Client: How does a nanobody grip a mostly helical surface where greasy side chains sit among glutamates and other polar groups? My target is HndA, a subunit of a bacterial NADP-reducing hydrogenase.

Target sequence: MSQSNVKKYLEICGNTKEASIPILQSIQEEYGYLPLDVLDQVCEESEITKSHLYGVATFYAQFKLTPKGRNAIKVCKGTACHVKGADITIVAMKDQLGIDIDQTTEDGAFSMETVACLGCCSLAPVIMINEDVFGGFSSAKVRGTLKKYGKE

Starting nanobody: QVQLVESGGGSVQAGGSLRLSCAASGYTESILNMAWFRQAPGKGDERVAVIIIKYGTTNYADSVKGRFTISQDNAKNTVYLQMNSLKPEDTALYYCASLTLSESGDLEINWGQGTQVTVSS

Predicted starting complex, target first:
């Protein structure tokens, strides 16, 4: 199945290095990230070399080489959250999870990303996990809150 | 299912311009990319241009780069091909294609029937 999908990307987008960005964008829309095995198949079935395709995939910030975690953490970088100590809470979450922003834990349970505003500035500092909003969020609450999601 | 209908073809003198339209209908939310292809008499198919709907990213064949522009109107589920500085070599059946992602996760290519462009010297 993945072999026929790669041929469809190549047929529509092109099979030379000039088509690298359209191909990668199409793959990311299908999978949510860029699976390395799919990128390798693109190179096997096209004129695009691995050095070129991986170079494009790693150069542009829009491309994600790791899958989104089962629980997506959105951290507000709005001014109200910054003033109320969101930076300390973000550091605690990075430490607890062992990942940085735009990364996913090794077990796939969590990923972290930043957003400009979650629309809940009166509750700052605010994070969101999936659809759940947590206001007044502090470093002390990090382990307990993340534990609620990690069972799966 | 996605269905594609092309329009805007016709005859024009060399150096002239035409604008082709490709209207998409059906399950248009599933469309990832749209592309224009052409088939000249006695030749194989040539990919002319592609647009990635979400990002607006485009790519063009070398033979048309600088003369043709692909664009989109998402409110009308339509892509356009603006063809300027037309040459007799651009004479072909022009047809559009869509790359769609089904609800089951399968990719599918849908093809239009095409519209004829004839460029006379």
């Amino acid at each position: 199945m993945s072999q026929s999908n790669v041929k469809k990307y190549l047929e529509i987008c092109g099979n030379t290095k000039e088509a690298s960005i359209p191909i990668l964008q199409s793959i990311q829309e299908e999978y949510g990230y860029l699976p390395l095995d799919v990128l390798d198949q693109v190179c096997e079935e096209s004129e695009i070399t691995k050095s070129h395709l991986y170079g494009v995939a790693t150069f542009y910030a829009q491309f994600k080489l790791t899958p989104k975690g089962r629980n997506a953490i959105k951290v507000c970088k709005g001014t109200a959250c910054h003033v109320k100590g969101a930076d300390i809470t973000i550091v605690a979450m990075k430490d607890q999870l062992g990942i940085d922003i735009d990364q996913t834990t090794e077990d796939g349970a969590f990923s972290m990303e930043t957003v400009a505003c979650l629309g809940c500035c009166s509750l700052a500092p605010v994070i969101m996990i999936n659809e759940d909003v947590f206001g007044g969020f502090s470093s002390a609450k990090v382990r307990g809150t993340l534990k609620k999601y990690g069972k799966e | 299912q996605v269905q594609l209908v092309e329009s805007g073809g016709g005859s024009v003198q060399a150096g002239g311009s035409l604008r082709l339209s490709c209207a998409a209908s059906g399950y248009t939310e599933s469309i990832l990319n749209m592309a224009w292809f052409r088939q000249a008499p006695g030749k194989g198919d040539e990919r002319v241009a592609v647009i990635i709907i979400k990002y607006g990213t485009t790519n063009y064949a070398d033979s048309v780069k600088g003369r043709f522009t692909i664009s989109q109107d998402n409110a009308k589920n339509t892509v356009y091909l603006q063809m300027n500085s037309l040459k007799p070599e651009d004479t072909a059946l022009y047809y559009c294609a869509s790359l769609t992602l089904s609800e089951s996760g399968d990719l599918e290519i849908n093809w239009g029937q095409g519209t004829q462009v004839t460029v006379s010297s």

Consultant: It has to cover the hydrocarbon while leaving the polar groups with partners, whether protein or water. Every structure and binding effect here is predicted, and none is measured. Numbering is sequential along each chain, rather than by an antibody scheme. Each trial is compared with the baseline, the best design up to that point.

Client: What does L107F do in CDR3?

Consultant: The predicted effect is strongly negative. The binder's Leu107 lies against the target's Asn5, Tyr9 and Glu30, and its backbone hydrogen-bonds to Lys8. With phenylalanine, the model cannot place the nanobody reliably. A broad, rigid ring may not fit where the branched chain does.

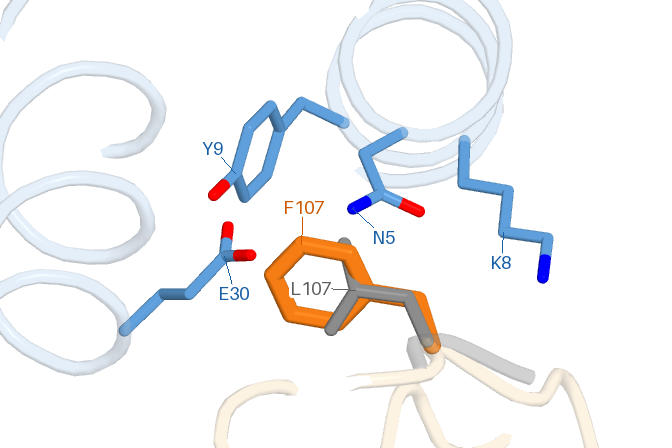
L107F beside the target's Asn5, Lys8, Tyr9 and Glu30, with the old side chain gray, the new one orange and target residues blue. Throughout, dashed lines are the polar contacts of just the one model drawn; the text goes by what most predictions agree on, which may be fewer bonds.

Client: And L99R, in the same loop?

Consultant: That design is far less likely to bind, by the model. Leu99 covers the target's Tyr9 and Ile12, while the arginine variant has no dependable docked position. Pushing a charge onto this nonpolar patch probably costs water that nothing replaces.

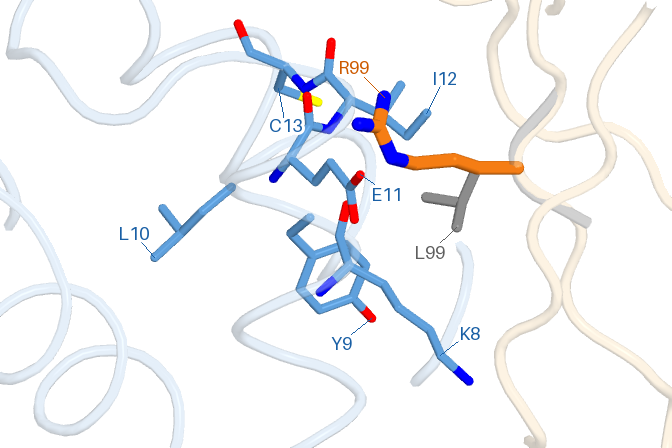
L99R laid onto the earlier design's pose, near target residues Lys8 through Cys13.

Client: What about L32I in CDR1?

Consultant: The predicted effect is positive, and this becomes the baseline. Leu32 only grazes the target's Ser26 and Glu29, whereas isoleucine rests against both. Moving the branch closer to the backbone seems to give a snugger fit with the same atoms.

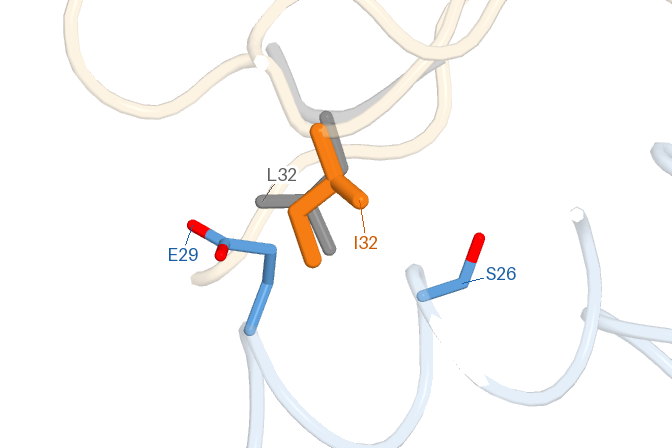
L32I with the target's Ser26 and Glu29.

Client: How does S102D fare in CDR3?

Consultant: The predicted effect is neutral, so Ser102 stays. Neither serine nor aspartate keeps a lasting contact with the target, which presumably leaves the new charge in water.

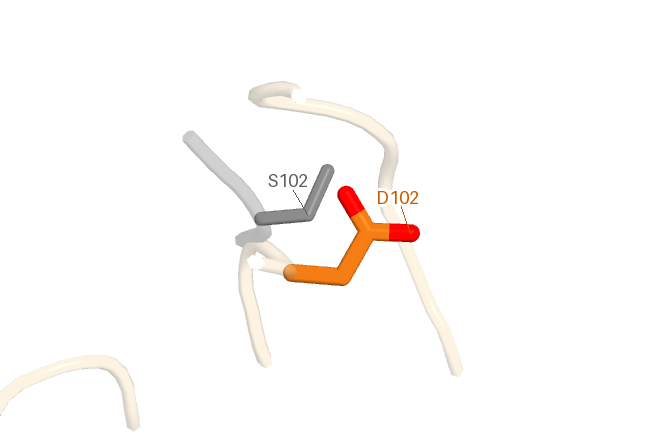
S102D, with no target residue near enough to draw.

Client: And L101V next door?

Consultant: It is about as likely to bind as the baseline, by the model, and is not kept. Leucine and valine both lean on the target's Glu30, so that contact apparently survives losing a carbon.

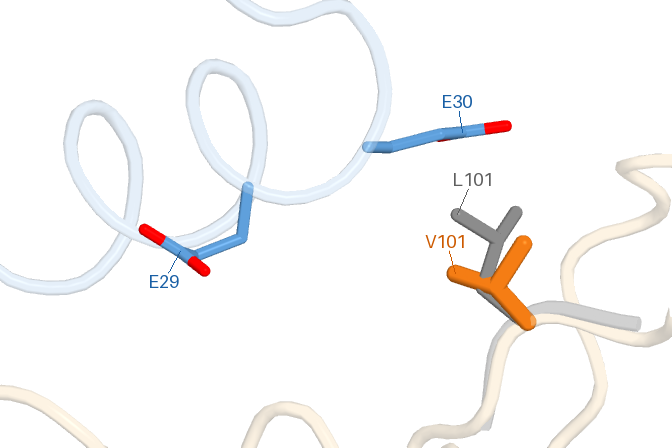
L101V beside the target's Glu29 and Glu30.

Client: What happens with Y55R in CDR2?

Consultant: It has a large negative predicted effect. Tyr55 lies against the target's Gln25 and Glu29 and hydrogen-bonds to the latter. Arginine could in principle pair with that glutamate, but no trustworthy complex emerges. A flexible cation seems a poor substitute for a flat ring with a hydroxyl at its tip.

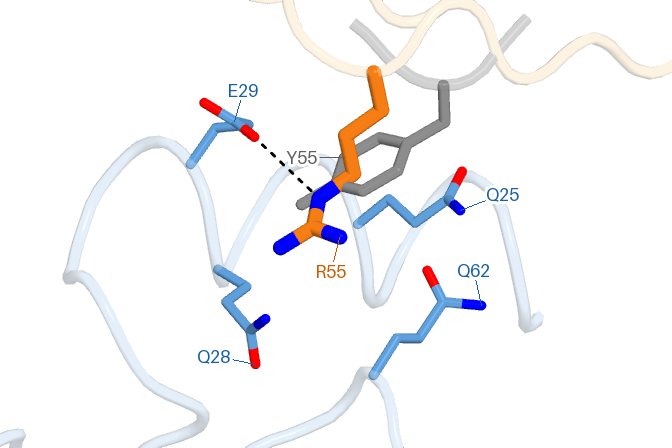
Y55R among the target's Gln25, Gln28, Glu29 and Gln62.

Client: What does L107H give?

Consultant: By the model, the nanobody is much less likely to bind. Its placement becomes uncertain, so leucine's contacts with the target's Asn5, Lys8, Tyr9 and Glu30 have no clear successors. A polar ring and a nonpolar ring both fare badly here, suggesting that leucine's shape matters.

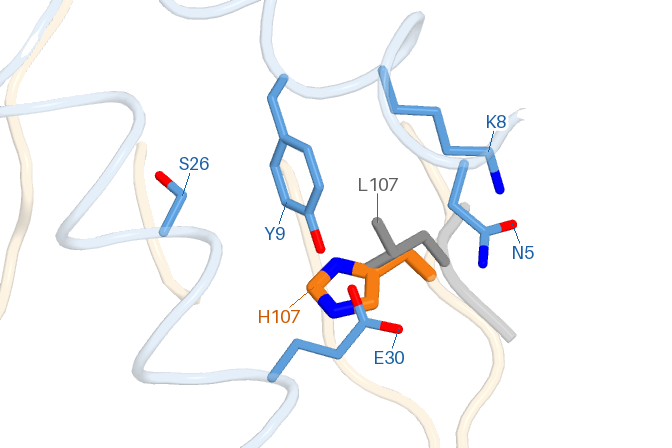
L107H with the target's Asn5, Lys8, Tyr9, Ser26 and Glu30.

Client: How about V50T in CDR2?

Consultant: The predicted effect is sharply negative. Val50 sits against the target's Ile12 and Cys13. Threonine keeps those contacts and even adds a hydrogen bond to the Ile12 backbone, so the contacts alone don't explain the drop. Since the shapes are so similar, I infer that burying a hydroxyl costs more than the bond repays.

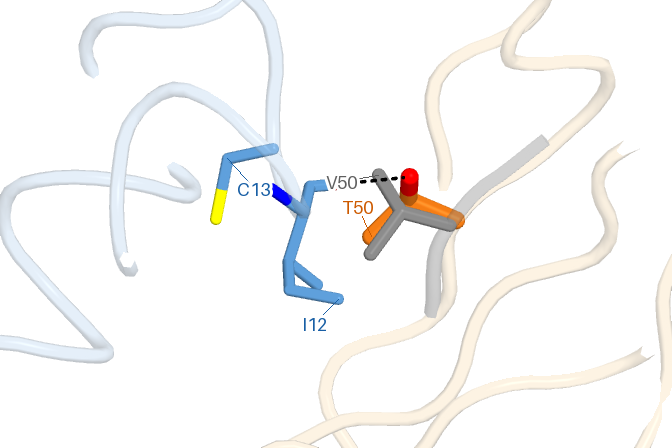
V50T beside the target's Ile12 and Cys13.

Client: And N59R, also in CDR2?

Consultant: It is less likely to bind, by the model. Asn59 hydrogen-bonds to the backbone of the target's Cys13. Arginine instead reaches the Glu18 backbone and touches Glu18, Ala19 and Pro22. Meanwhile, the binder's Val50 loses Cys13, and its Arg47 trades packing against Ile12 for a bond to that residue's backbone. The new contacts apparently don't make up for the old ones.

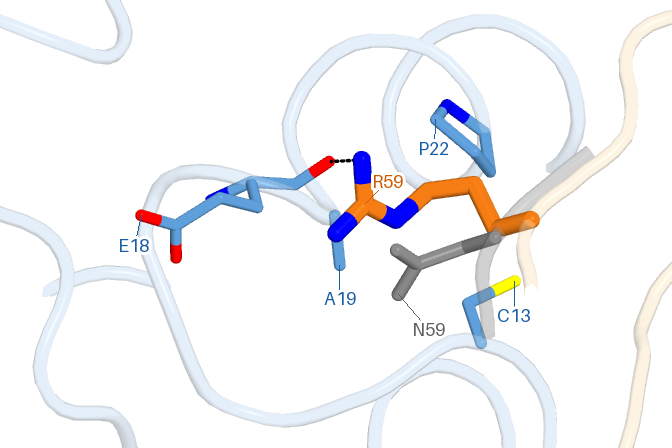
N59R with the target's Cys13, Glu18, Ala19 and Pro22.

Client: What comes of T57Y in that loop?

Consultant: A strongly negative predicted effect. In the baseline, Thr57 nestles against the target's Ile21, Pro22 and Gln25, and hydrogen-bonds to Gln25. With tyrosine, the model finds no convincing arrangement, perhaps because the ring is too big for the space.

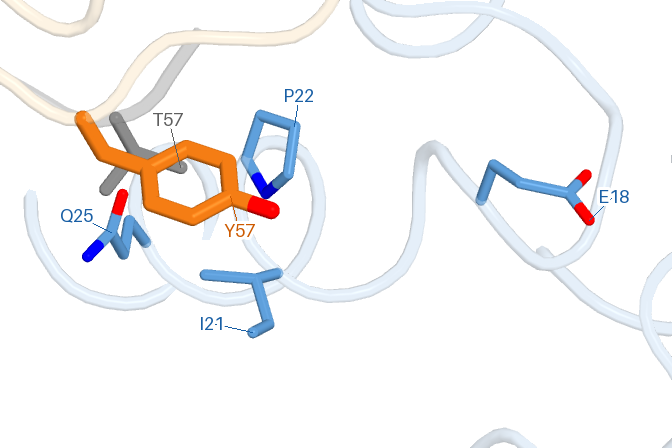
T57Y near the target's Glu18, Ile21, Pro22 and Gln25.

Client: What about G105D in CDR3?

Consultant: The model makes that variant less likely to bind. Gly105 just brushes the target's Glu30, and aspartate holds no steady contact. So small a change explains little, though charge repulsion or the loss of glycine's backbone freedom could contribute.

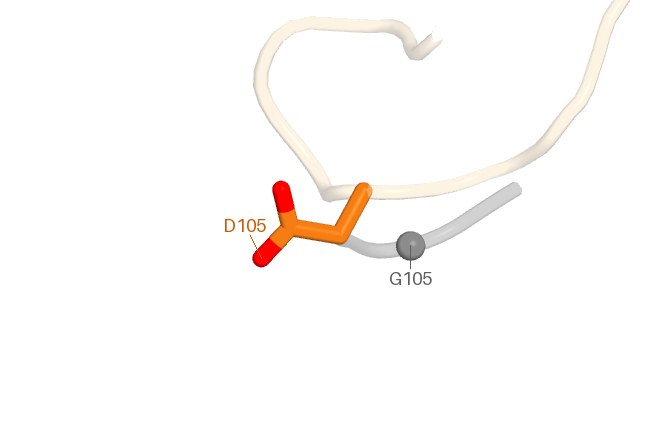
G105D, with no target residue within drawing range.

Client: How does N33L do in CDR1?

Consultant: Its predicted effect is negative. Asn33 hydrogen-bonds to the target's Ser26, while leucine rests on Ile12 instead. The binder's Arg47 gains bonds to the Leu10 and Ile12 backbones, and its Ile52 meets Gln25, but its Val50 and Asn59 both lose Cys13. Leucine's bulk may be nudging its neighbours out of place.

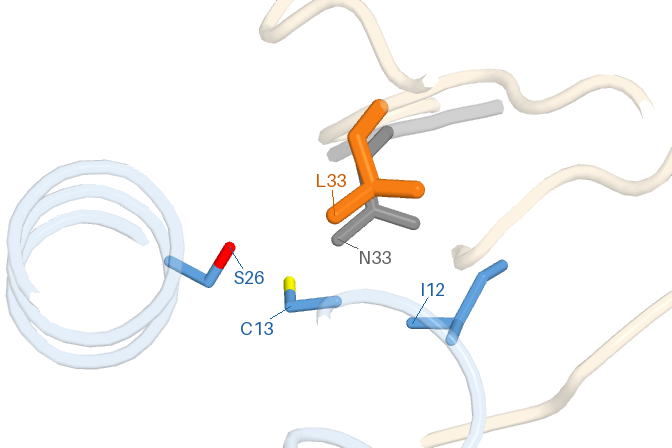
N33L with the target's Ile12, Cys13 and Ser26.

Client: And Y55V?

Consultant: Far less likely to bind, by the model, and with no reliable docking. Valine lacks tyrosine's reach across the target's Gln25 and Glu29, and has no hydroxyl for Glu29. Taken with the arginine result, this suggests that neither charge nor a small greasy group replaces the phenol ring.

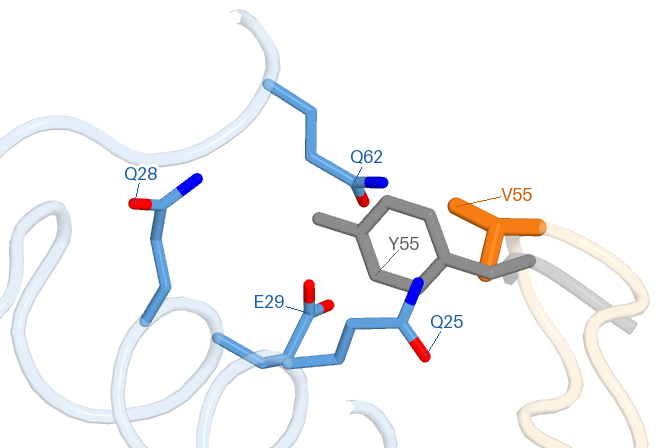
Y55V near the target's Gln25, Gln28, Glu29 and Gln62.

Client: What does N33A do?

Consultant: The predicted effect is positive, and it joins L32I in the baseline. Alanine gives up the hydrogen bond to the target's Ser26 and only skims Ile12, while the binder's Arg47 gains a bond to the Leu10 backbone. Leucine shares both that loss and that gain, so they can't explain the opposite outcomes. More likely, a small side chain lets the surfaces settle together without disturbing the contacts at Cys13.

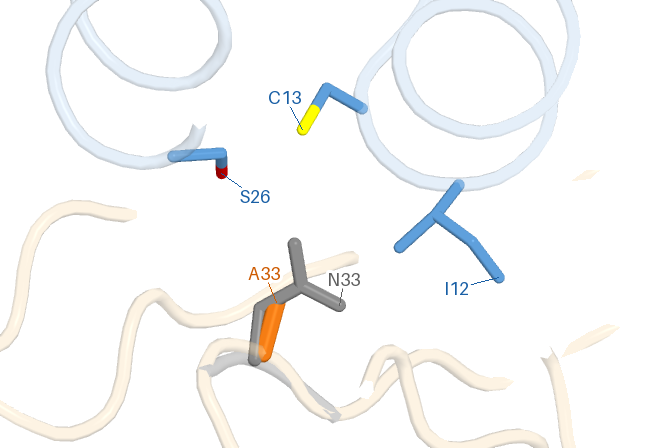
N33A with the target's Ile12, Cys13 and Ser26.

Client: What about E103R in CDR3?

Consultant: The predicted effect is negligible, and Glu103 stays. Neither side chain engages the target steadily, although the binder's Leu107 loses touch with Glu30. Reversing a charge seems to matter little this far from the target.

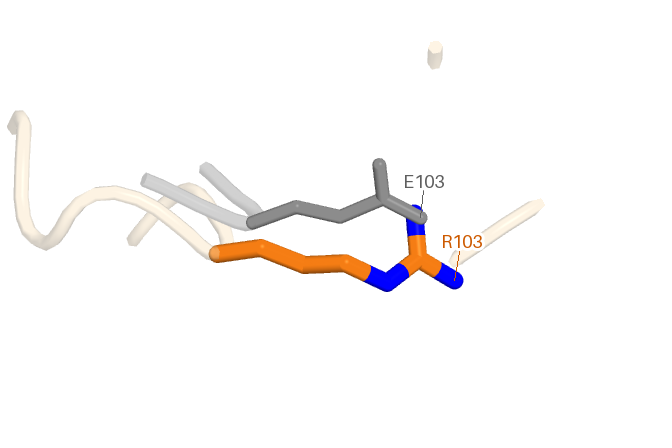
E103R, with no target residue close enough to show.

Client: And L101I?

Consultant: By the model, it is neither more nor less likely to bind, so the baseline stands. Isoleucine meets the target's Glu30 as leucine and valine do, suggesting that this position isn't fussy about branching.

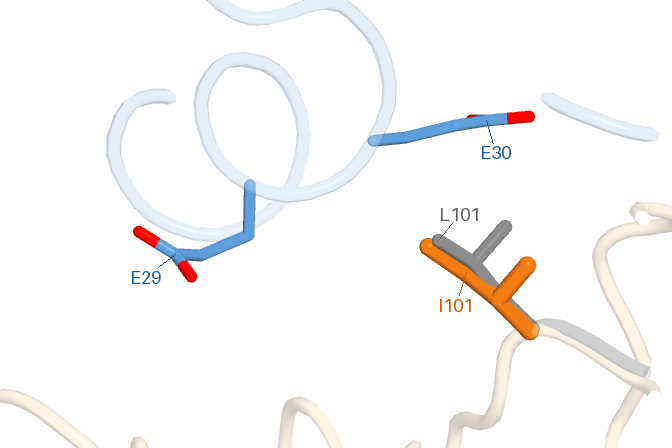
L101I next to the target's Glu29 and Glu30.

Client: How does N59Y turn out?

Consultant: The predicted effect is negative. Tyrosine lies against the target's Glu18 and forfeits the hydrogen bond to the Cys13 backbone. Elsewhere, the binder's Lys54 gains packing with Glu29 and its Leu99 with Lys8. Arginine and tyrosine both drop the Cys13 bond, which points to the value of the short amide.

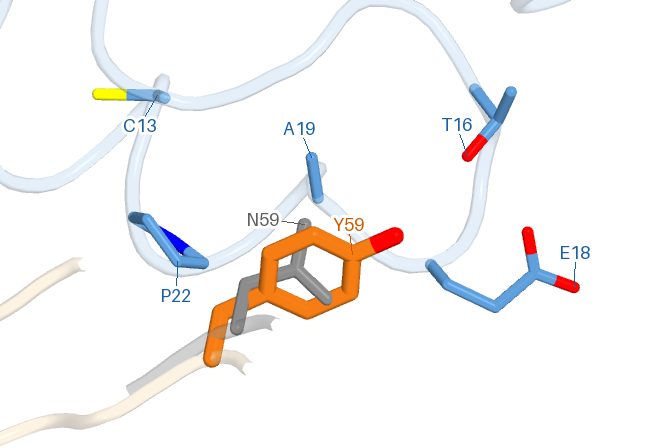
N59Y with the target's Cys13, Thr16, Glu18, Ala19 and Pro22.

Client: And I109V in CDR3?

Consultant: The predicted effect is about nil, so it isn't adopted. Ile109 touches the target's Lys8, Glu11 and Ile12, and valine keeps all but Glu11. That contact seems dispensable, perhaps because the binder's Trp111 also covers Glu11.

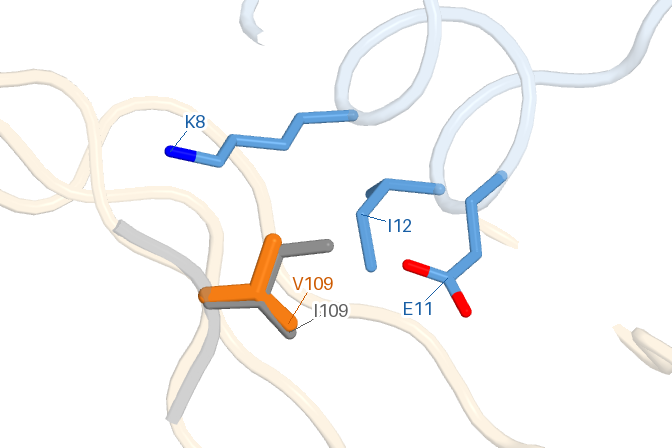
I109V beside the target's Lys8, Glu11 and Ile12.

Client: Which design is best overall?

Consultant: L32I+N33A. By the model, it is far more likely to bind than the starting nanobody, although the predicted interface carries only moderate confidence.

Final nanobody: QVQLVESGGGSVQAGGSLRLSCAASGYTESIIAMAWFRQAPGKGDERVAVIIIKYGTTNYADSVKGRFTISQDNAKNTVYLQMNSLKPEDTALYYCASLTLSESGDLEINWGQGTQVTVSS

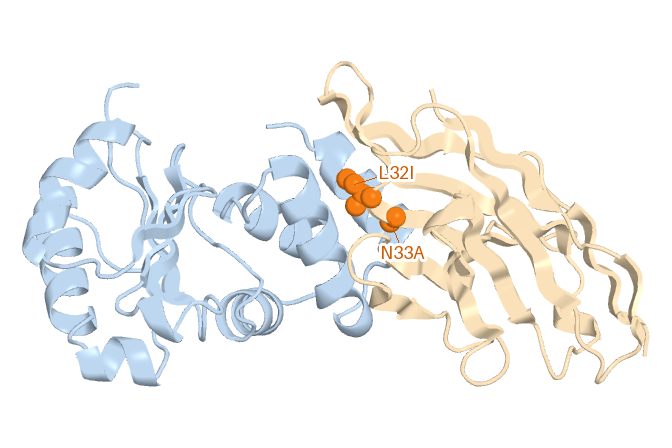
The whole final complex, with the target pale blue, the binder pale orange and the side chains changed by L32I+N33A as orange spheres.

Client: So what does this target want from a binder?

Consultant: The predictions favor close-fitting aliphatic cover for the target's Tyr9, Ile12 and Cys13, supplied by the binder's Val50, Leu99 and Leu107. The framework residues Phe37, Arg47 and Trp111 also contact this region, with Arg47 bonding to the target's backbone, but no trial tests them.

Along the target's stretch from Pro22 to Glu29, the predictions favor a binder with isoleucine at 32, tyrosine at 55 and a compact threonine at 57, the last two providing hydrogen bonds. Untested Ile52 and Lys54 add packing at Pro22 and a salt bridge to Glu29. The binder also does best with little bulk at 33 and with asparagine at 59, facing the target's Cys13 backbone.

Binder positions 101 and 109 tolerate the similar aliphatic residues tried, and 102 and 103 tolerate a change of charge. The predictions argue against rings at 57 and 107, a hydroxyl at 50, a charge at 99, aspartate at 105, large residues at 33 and 59, and giving up the tyrosine at 55. An extra hydrogen bond or an opposite charge counts for little here unless the side chain also suits the spot.